Scientist: The target is a ParB-like nuclease domain-containing protein from Chryseobacterium: MVREATVGQAKNWISTELGMQSVKAIDDIAGKLAKNDPFVFSQPIKVVQAEGKTFILNGHHRIEAAIKMGYEGSIPYQRIPASQISQHSGFSNISELLKAFGH

The starting design is an 87-residue minibinder: SDKMRKEFEKRIEDHGYSIYSFERFLLSIGVDVDEFYKKVNEKKSIKEAMDFVLKVLEEAKKKASPKLKKHIEERKELMKKIKKEAQ

Folding the sequences together gives this model.
Amino acid sequence: MVREATVGQAKNWISTELGMQSVKAIDDIAGKLAKNDPFVFSQPIKVVQAEGKTFILNGHHRIEAAIKMGYEGSIPYQRIPASQISQHSGFSNISELLKAFGH
Amino acid sequence: SDKMRKEFEKRIEDHGYSIYSFERFLLSIGVDVDEFYKKVNEKKSIKEAMDFVLKVLEEAKKKASPKLKKHIEERKELMKKIKKEAQ
């Protein structure tokens, strides 16, 4: 089930992407958003919700770009069940994710 | 004033890295970004700001998984580089 969020909601989501991201990579996506490129969000952002928090499993760069450029459109996202996060992330289970990012 | 925050942001982006990615990493390791920048803006120089950021990252490292420790170290190395460049 695909849901919709605003930048205001998504800025509180916790990224599980560990690498430092380049300005160029983020600016490339921000430029596409500014041009209303329909393919930026053709695949929904993937999140998991636990302990009152929302964790991004996939789509970190698109969220960073949307925040940077002040995106005013809807951000489509899919909530992944905690039992399925190994299929959508590098985490084996929700307990591993919460140990790393559940602070 | 936001003078020190802006200097910090400029230094990160001058090295080719997204400040938004850095802020989201802080959220990911349990750091309150608003309080972080409040403390950064209290510093009198970029060297003092870098020392504060290094302290924040070192404290986060003590609680981090081995994989997360590696990524914290990458950010520490960038802060050390900025500090050295600032003289």

Where do they meet?

Colleague: The binder's loop at 16–18 pairs backbones with target Gln21 and Val23. Its helix 2 lies against target Glu64, Ile67 and Lys68, and its helix 5 meets the target loop bearing Leu18 and Met20. All structures and outcomes here are computed predictions, not measurements.

Scientist: Is the first trial, G30V, a weaker or stronger partner for the target?

Colleague: Neither, by prediction, so the start remains the incumbent, our best so far. This loop glycine only grazes target His103, and valine finds no lasting contact. Binder Ser21 and Ser28 lose hydrogen bonds to the target backbone without evident cost.

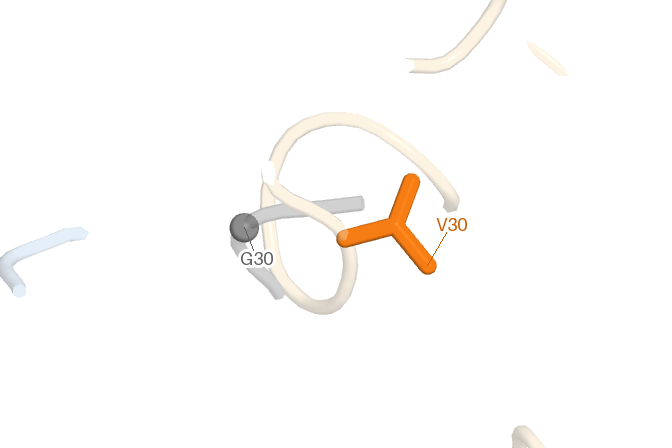
G30V has no target residue near enough to draw; close-ups show old side chains in gray, new in orange and target residues in blue. Dashes in these pictures mark polar contacts in a single prediction; the text counts only contacts that most of the models share.

Scientist: Would skipping R75L mean missing a better binder?

Colleague: No, predicted binding declines. In helix 5, Arg75 rests on target Met20 and hydrogen-bonds to the backbone of Leu18 and Gly19. Leucine's side chain cannot make those bonds, but the variant has no reliable pose to confirm a cause.

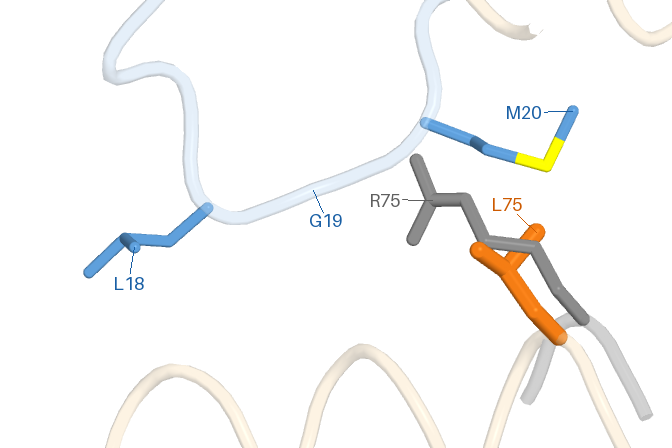
R75L is shown with target Leu18, Gly19 and Met20.

Scientist: With S28V and H71K, would the binder hold on more firmly?

Colleague: No, about as firmly in the model, so neither is kept. Val28 in helix 2 still touches target Phe101, and Lys71 in helix 5 still touches target Leu18, but hydrogen bonds to the target backbone at Ser15 and Leu18 disappear. A new salt bridge from binder Arg24 to target Glu64 may compensate.

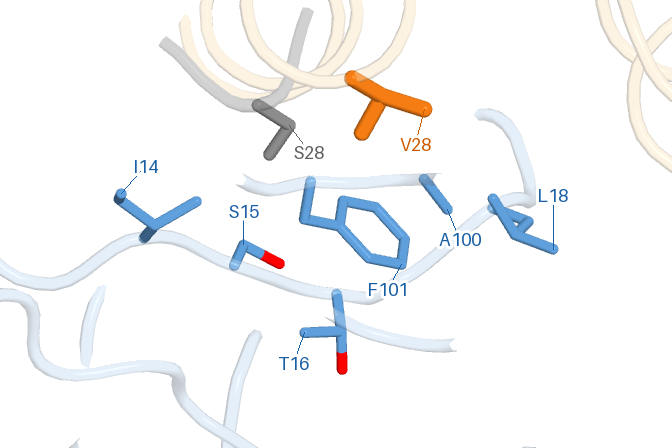
S28V is shown with target Ser15, Leu18, Phe101 and neighbours.

Scientist: Would R75E disrupt binding?

Colleague: Yes, binding is predicted to suffer, and the pose becomes uncertain. Glutamate cannot donate arginine's hydrogen bonds, and its short, charged side chain probably suits target Met20 poorly.

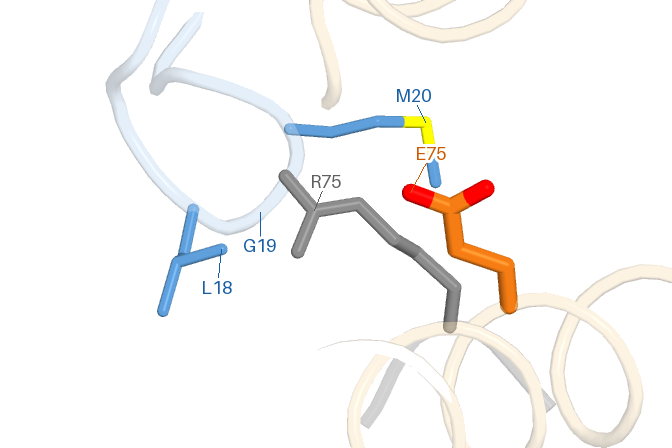
R75E appears beside target Leu18, Gly19 and Met20.

Scientist: Is S18E with R24T an upgrade over the incumbent?

Colleague: No, a predicted downgrade, with no trustworthy pose. Loop residue Ser18 pairs backbones with target Gln21, while Arg24 in helix 2 bonds to target Trp13's backbone and lies against Glu64 and Ile67. Threonine may lack that reach, but either edit could be responsible.

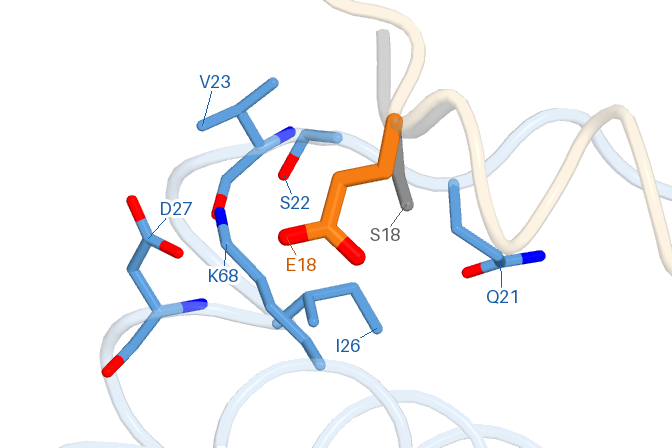
S18E is laid onto the earlier pose, near target Gln21, Val23, Asp27 and Lys68.

Scientist: Does R24F with S65T make a weaker or stronger partner?

Colleague: Stronger, the prediction says, and this becomes the incumbent. Phe24 gives up the bond to target Trp13 but adds His60 and Ile63 to its packing on Glu64 and Ile67. In a binder loop, Thr65 reaches target Ala100, where serine has no stable contact. Both plausibly bury more nonpolar surface, so neither gets sole credit.

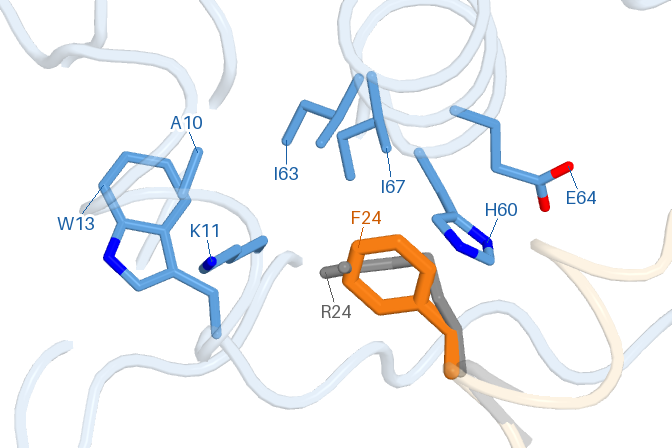
R24F is shown among target Trp13, His60, Ile63, Glu64 and Ile67.

Scientist: If I leave out K67Y, do I miss a better binder?

Colleague: Yes, keep it; predicted binding is far better, making it the incumbent. Lys67 in helix 5 touches only target Phe91 at this point, whereas tyrosine also covers Leu18, Ala100 and Phe101. Its ring likely suits this hydrophobic patch better than a charged chain. Binder Thr65 also gains a hydrogen bond to target Ala100's backbone.

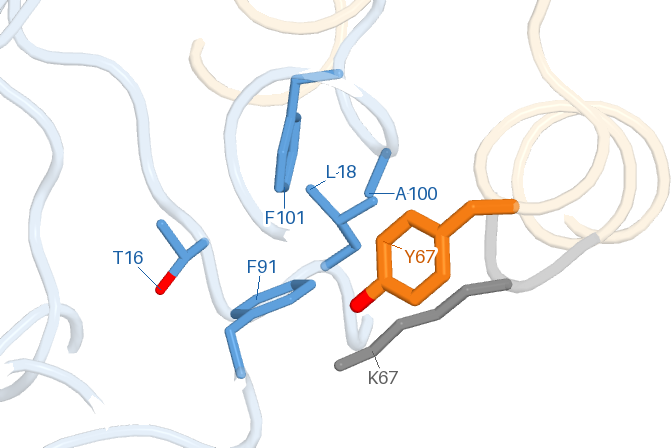
K67Y is shown with target Thr16, Leu18, Phe91, Ala100 and Phe101.

Scientist: Would S18R with L27R give a firmer hold?

Colleague: No, a far looser one is expected. Arg18 forms a salt bridge with target Asp27, but sits near positively charged Lys68 and loses serine's bonds to Gln21 and Glu64. Arg27 in helix 2 trades packing on target Asn12 for a bond to Lys11's backbone. Repulsion and lost loop pairing may outweigh the gains, though the edits aren't separated.

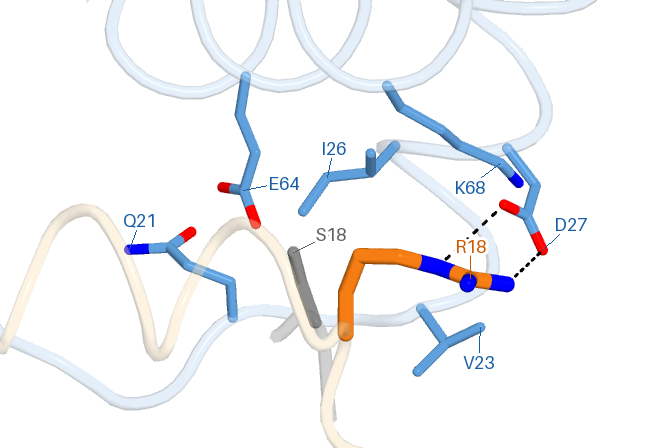
S18R appears with target Gln21, Asp27, Glu64, Lys68 and neighbours.

Scientist: Does R75Y disturb binding?

Colleague: No, it enhances modelled binding and carries forward. Tyrosine stays on target Met20 without arginine's bond to Leu18, and binder Tyr67 gains a hydrogen bond to target Thr16's backbone. Given leucine and glutamate, I infer that a long side chain with a flat face matters more here than hydrogen bonding.

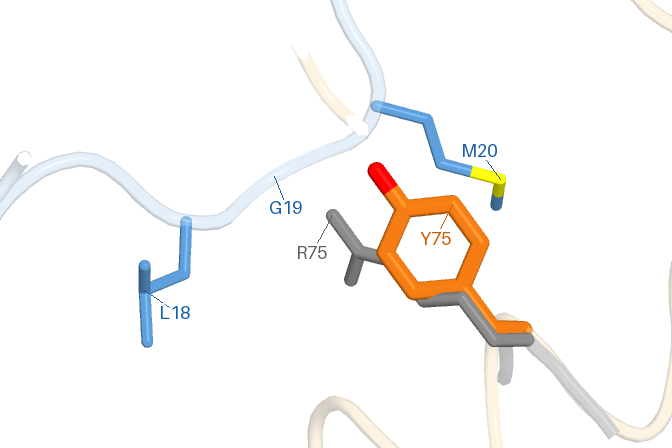
R75Y is shown beside target Leu18, Gly19 and Met20.

Scientist: Is F24M an upgrade?

Colleague: No, a large downgrade in predicted binding. The incumbent's Phe24 touches target Lys11, Ser15, Ile56, His60, Ile63, Glu64 and Ile67. Methionine retains only His60 and Glu64, suggesting that a flexible chain fills this pocket less well than a broad ring.

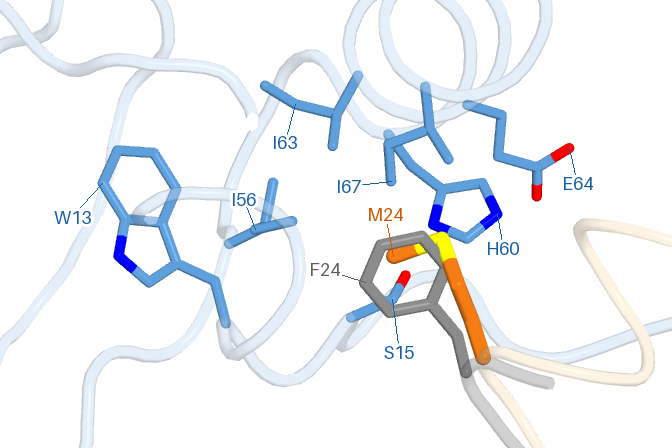
F24M is shown among target Ile56, His60, Ile63, Glu64 and Ile67.

Scientist: Is the variant with T65S and Y67K weaker or stronger?

Colleague: Far weaker, by prediction, with no dependable pose. These reversions remove threonine's methyl group beside target Ala100 and the ring against target Phe91 and Phe101. The earlier K67Y trial suggests that losing tyrosine contributes, but threonine's share is unknown.

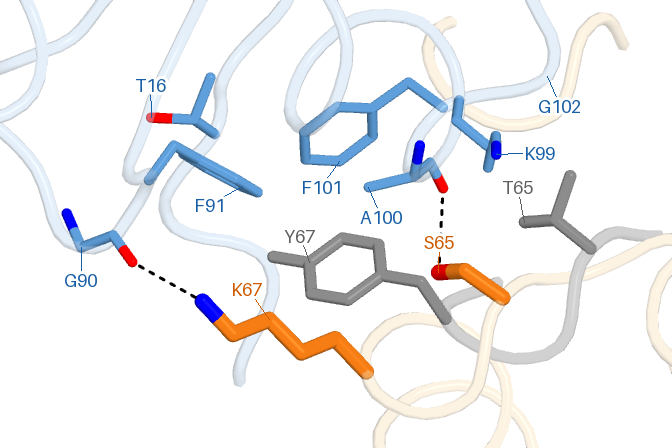
Y67K and T65S appear with target Thr16, Phe91, Ala100, Phe101 and neighbours.

Scientist: Would dropping Y20L from the panel cost me a better binder?

Colleague: No, it is predicted to bind about the same, so tyrosine stays. Either residue at this helix 2 position lies against target Glu64, Ile67 and Lys68, so a ring seems dispensable, although binder Phe24 loses some packing.

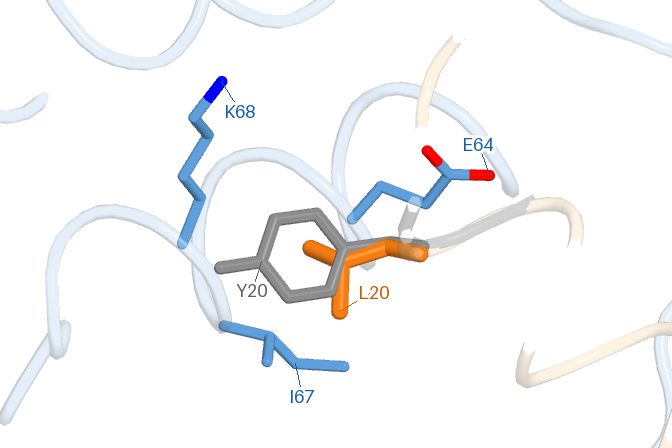
Y20L is shown with target Glu64, Ile67 and Lys68.

Scientist: With F24P, would the binder grip more firmly?

Colleague: No, far less firmly in the model. Proline makes no consistent contact with the pocket, and binder Glu13 loses its salt bridge to target Lys68. Lacking a backbone hydrogen-bond donor, proline may also distort helix 2.

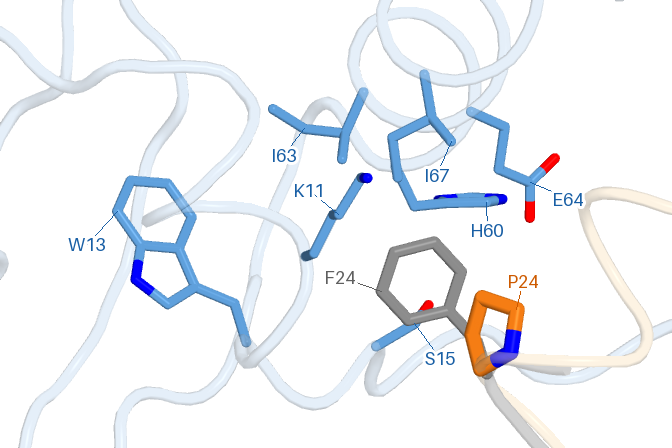
F24P appears near target His60, Ile63, Glu64 and Ile67.

Scientist: Would F25L disrupt binding?

Colleague: No, predicted binding improves, and this becomes the incumbent. Phe25 in helix 2 rests on target Leu18, which leucine only brushes, and binder Tyr67 loses contact with that same residue. The contacts don't explain the gain.

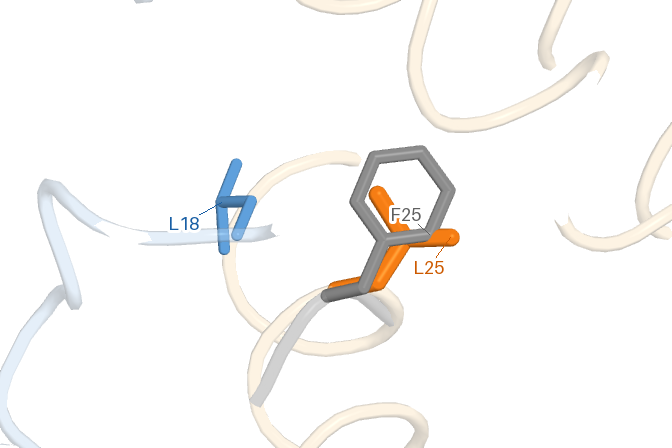
F25L is shown beside target Leu18.

Scientist: Does F24N upgrade the incumbent?

Colleague: No, it's a computed downgrade. Asparagine still touches target Ser15 and hydrogen-bonds to Glu64, but leaves Ile56, Ile63 and Ile67. A polar bond apparently cannot replace that hydrophobic packing.

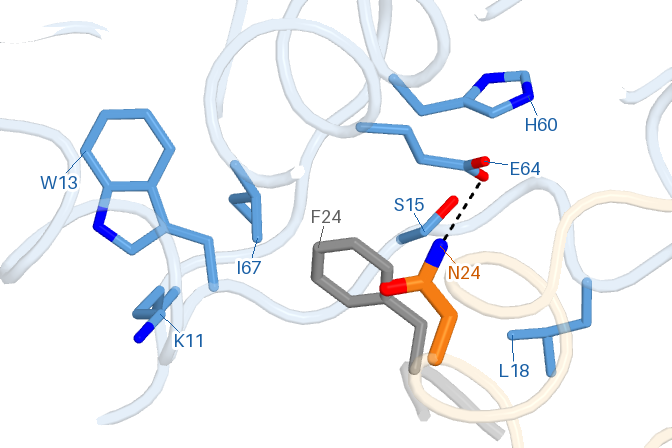
F24N appears with target Ser15, His60, Glu64, Ile67 and neighbours.

Scientist: Is S28N a weaker or stronger partner?

Colleague: Much weaker, the model suggests. Asparagine keeps target Phe101 and adds Leu18, but binder Phe24 loses target Ile56 and Ile63. The longer side chain may nudge helix 2 out of position.

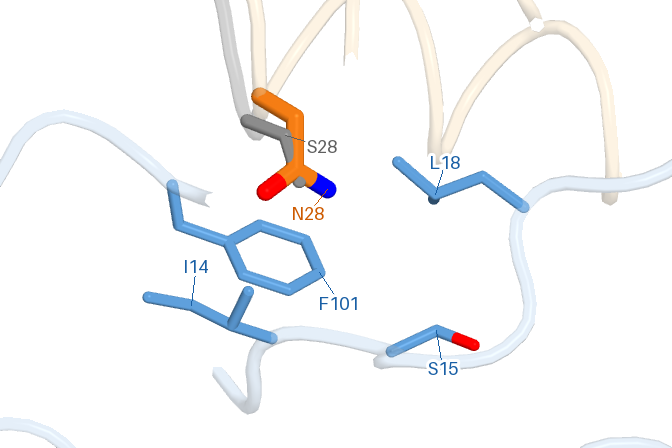
S28N is shown with target Ile14, Ser15, Leu18 and Phe101.

Scientist: If I pass over S21D, do I miss a better binder?

Colleague: No, expected binding falls sharply, and no convincing pose emerges. Ser21 in helix 2 hydrogen-bonds to target Glu64 and to the backbone of Gln21. Aspartate lacks the donating hydroxyl and probably repels that glutamate.

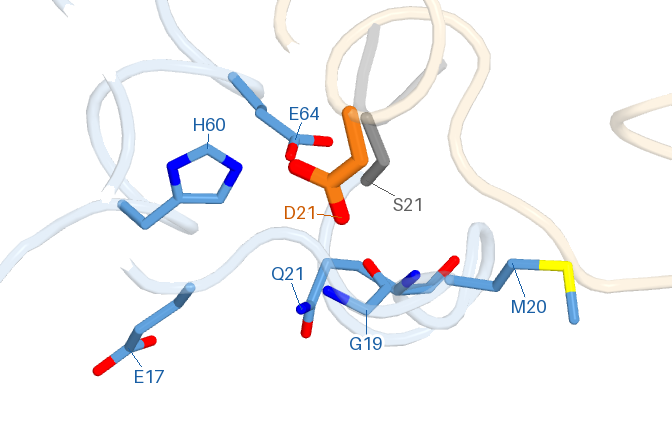
S21D is laid onto the earlier pose, near target Gln21, His60 and Glu64.

Scientist: Would Y20F hold the target more firmly?

Colleague: No, far less firmly, as modelled. Phenylalanine keeps the contacts with target Glu64, Ile67 and Lys68, while binder Ser21 loses its bond to target Gln21. Yet Y20L also loses that bond and the hydroxyl without penalty, so the drop is unexplained.

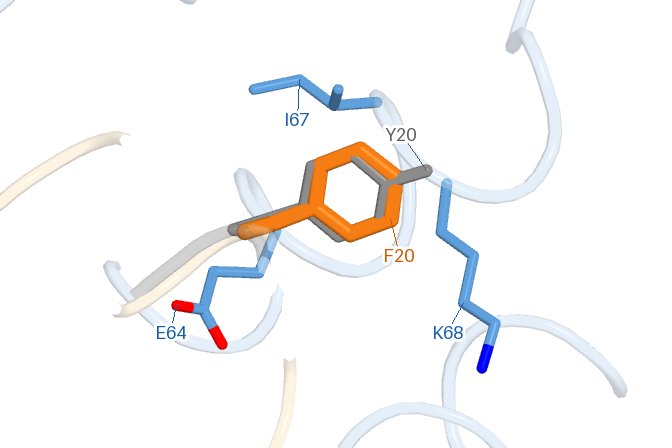
Y20F appears beside target Glu64, Ile67 and Lys68.

Scientist: Which design is best overall?

Colleague: The one carrying R24F, F25L, S65T, K67Y and R75Y, predicted to bind far better than the start: SDKMRKEFEKRIEDHGYSIYSFEFLLLSIGVDVDEFYKKVNEKKSIKEAMDFVLKVLEEAKKKATPYLKKHIEEYKELMKKIKKEAQ

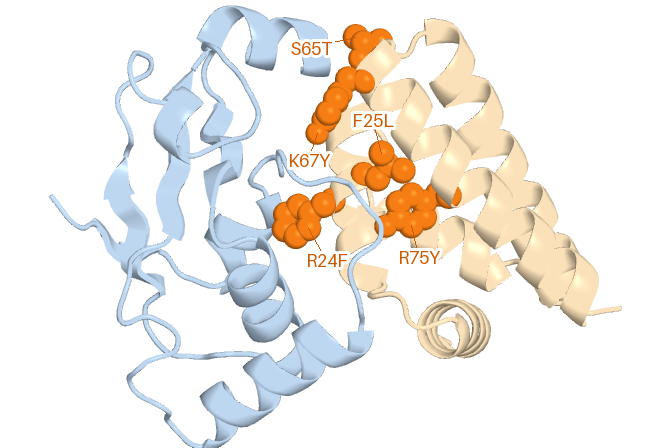
The final complex shows the target in pale blue and the binder in pale orange, with changed side chains as orange spheres.

Scientist: What does this target want from a binder?

Colleague: The predictions favor aromatic side chains on its hydrophobic patches: binder Phe24 against target Ile56, Ile63 and Ile67, binder Tyr67 against target Phe91, Ala100 and Phe101, and binder Tyr75 against target Met20. They also favor keeping the loop's backbone pairing, with small hydrogen-bond donors at binder 18 and 21 facing target Glu64, and a compact residue at binder 28. The binder's Leu25 helps for unclear reasons, while its Thr65 is never assessed alone.

On the binder, they disfavor methionine, asparagine or proline at 24, aspartate at 21, asparagine at 28, and leucine or glutamate at 75. Charged residues at 18 look risky, though only paired edits support that. Position 20 accepts tyrosine or leucine but not phenylalanine, so even a conservative edit there needs checking.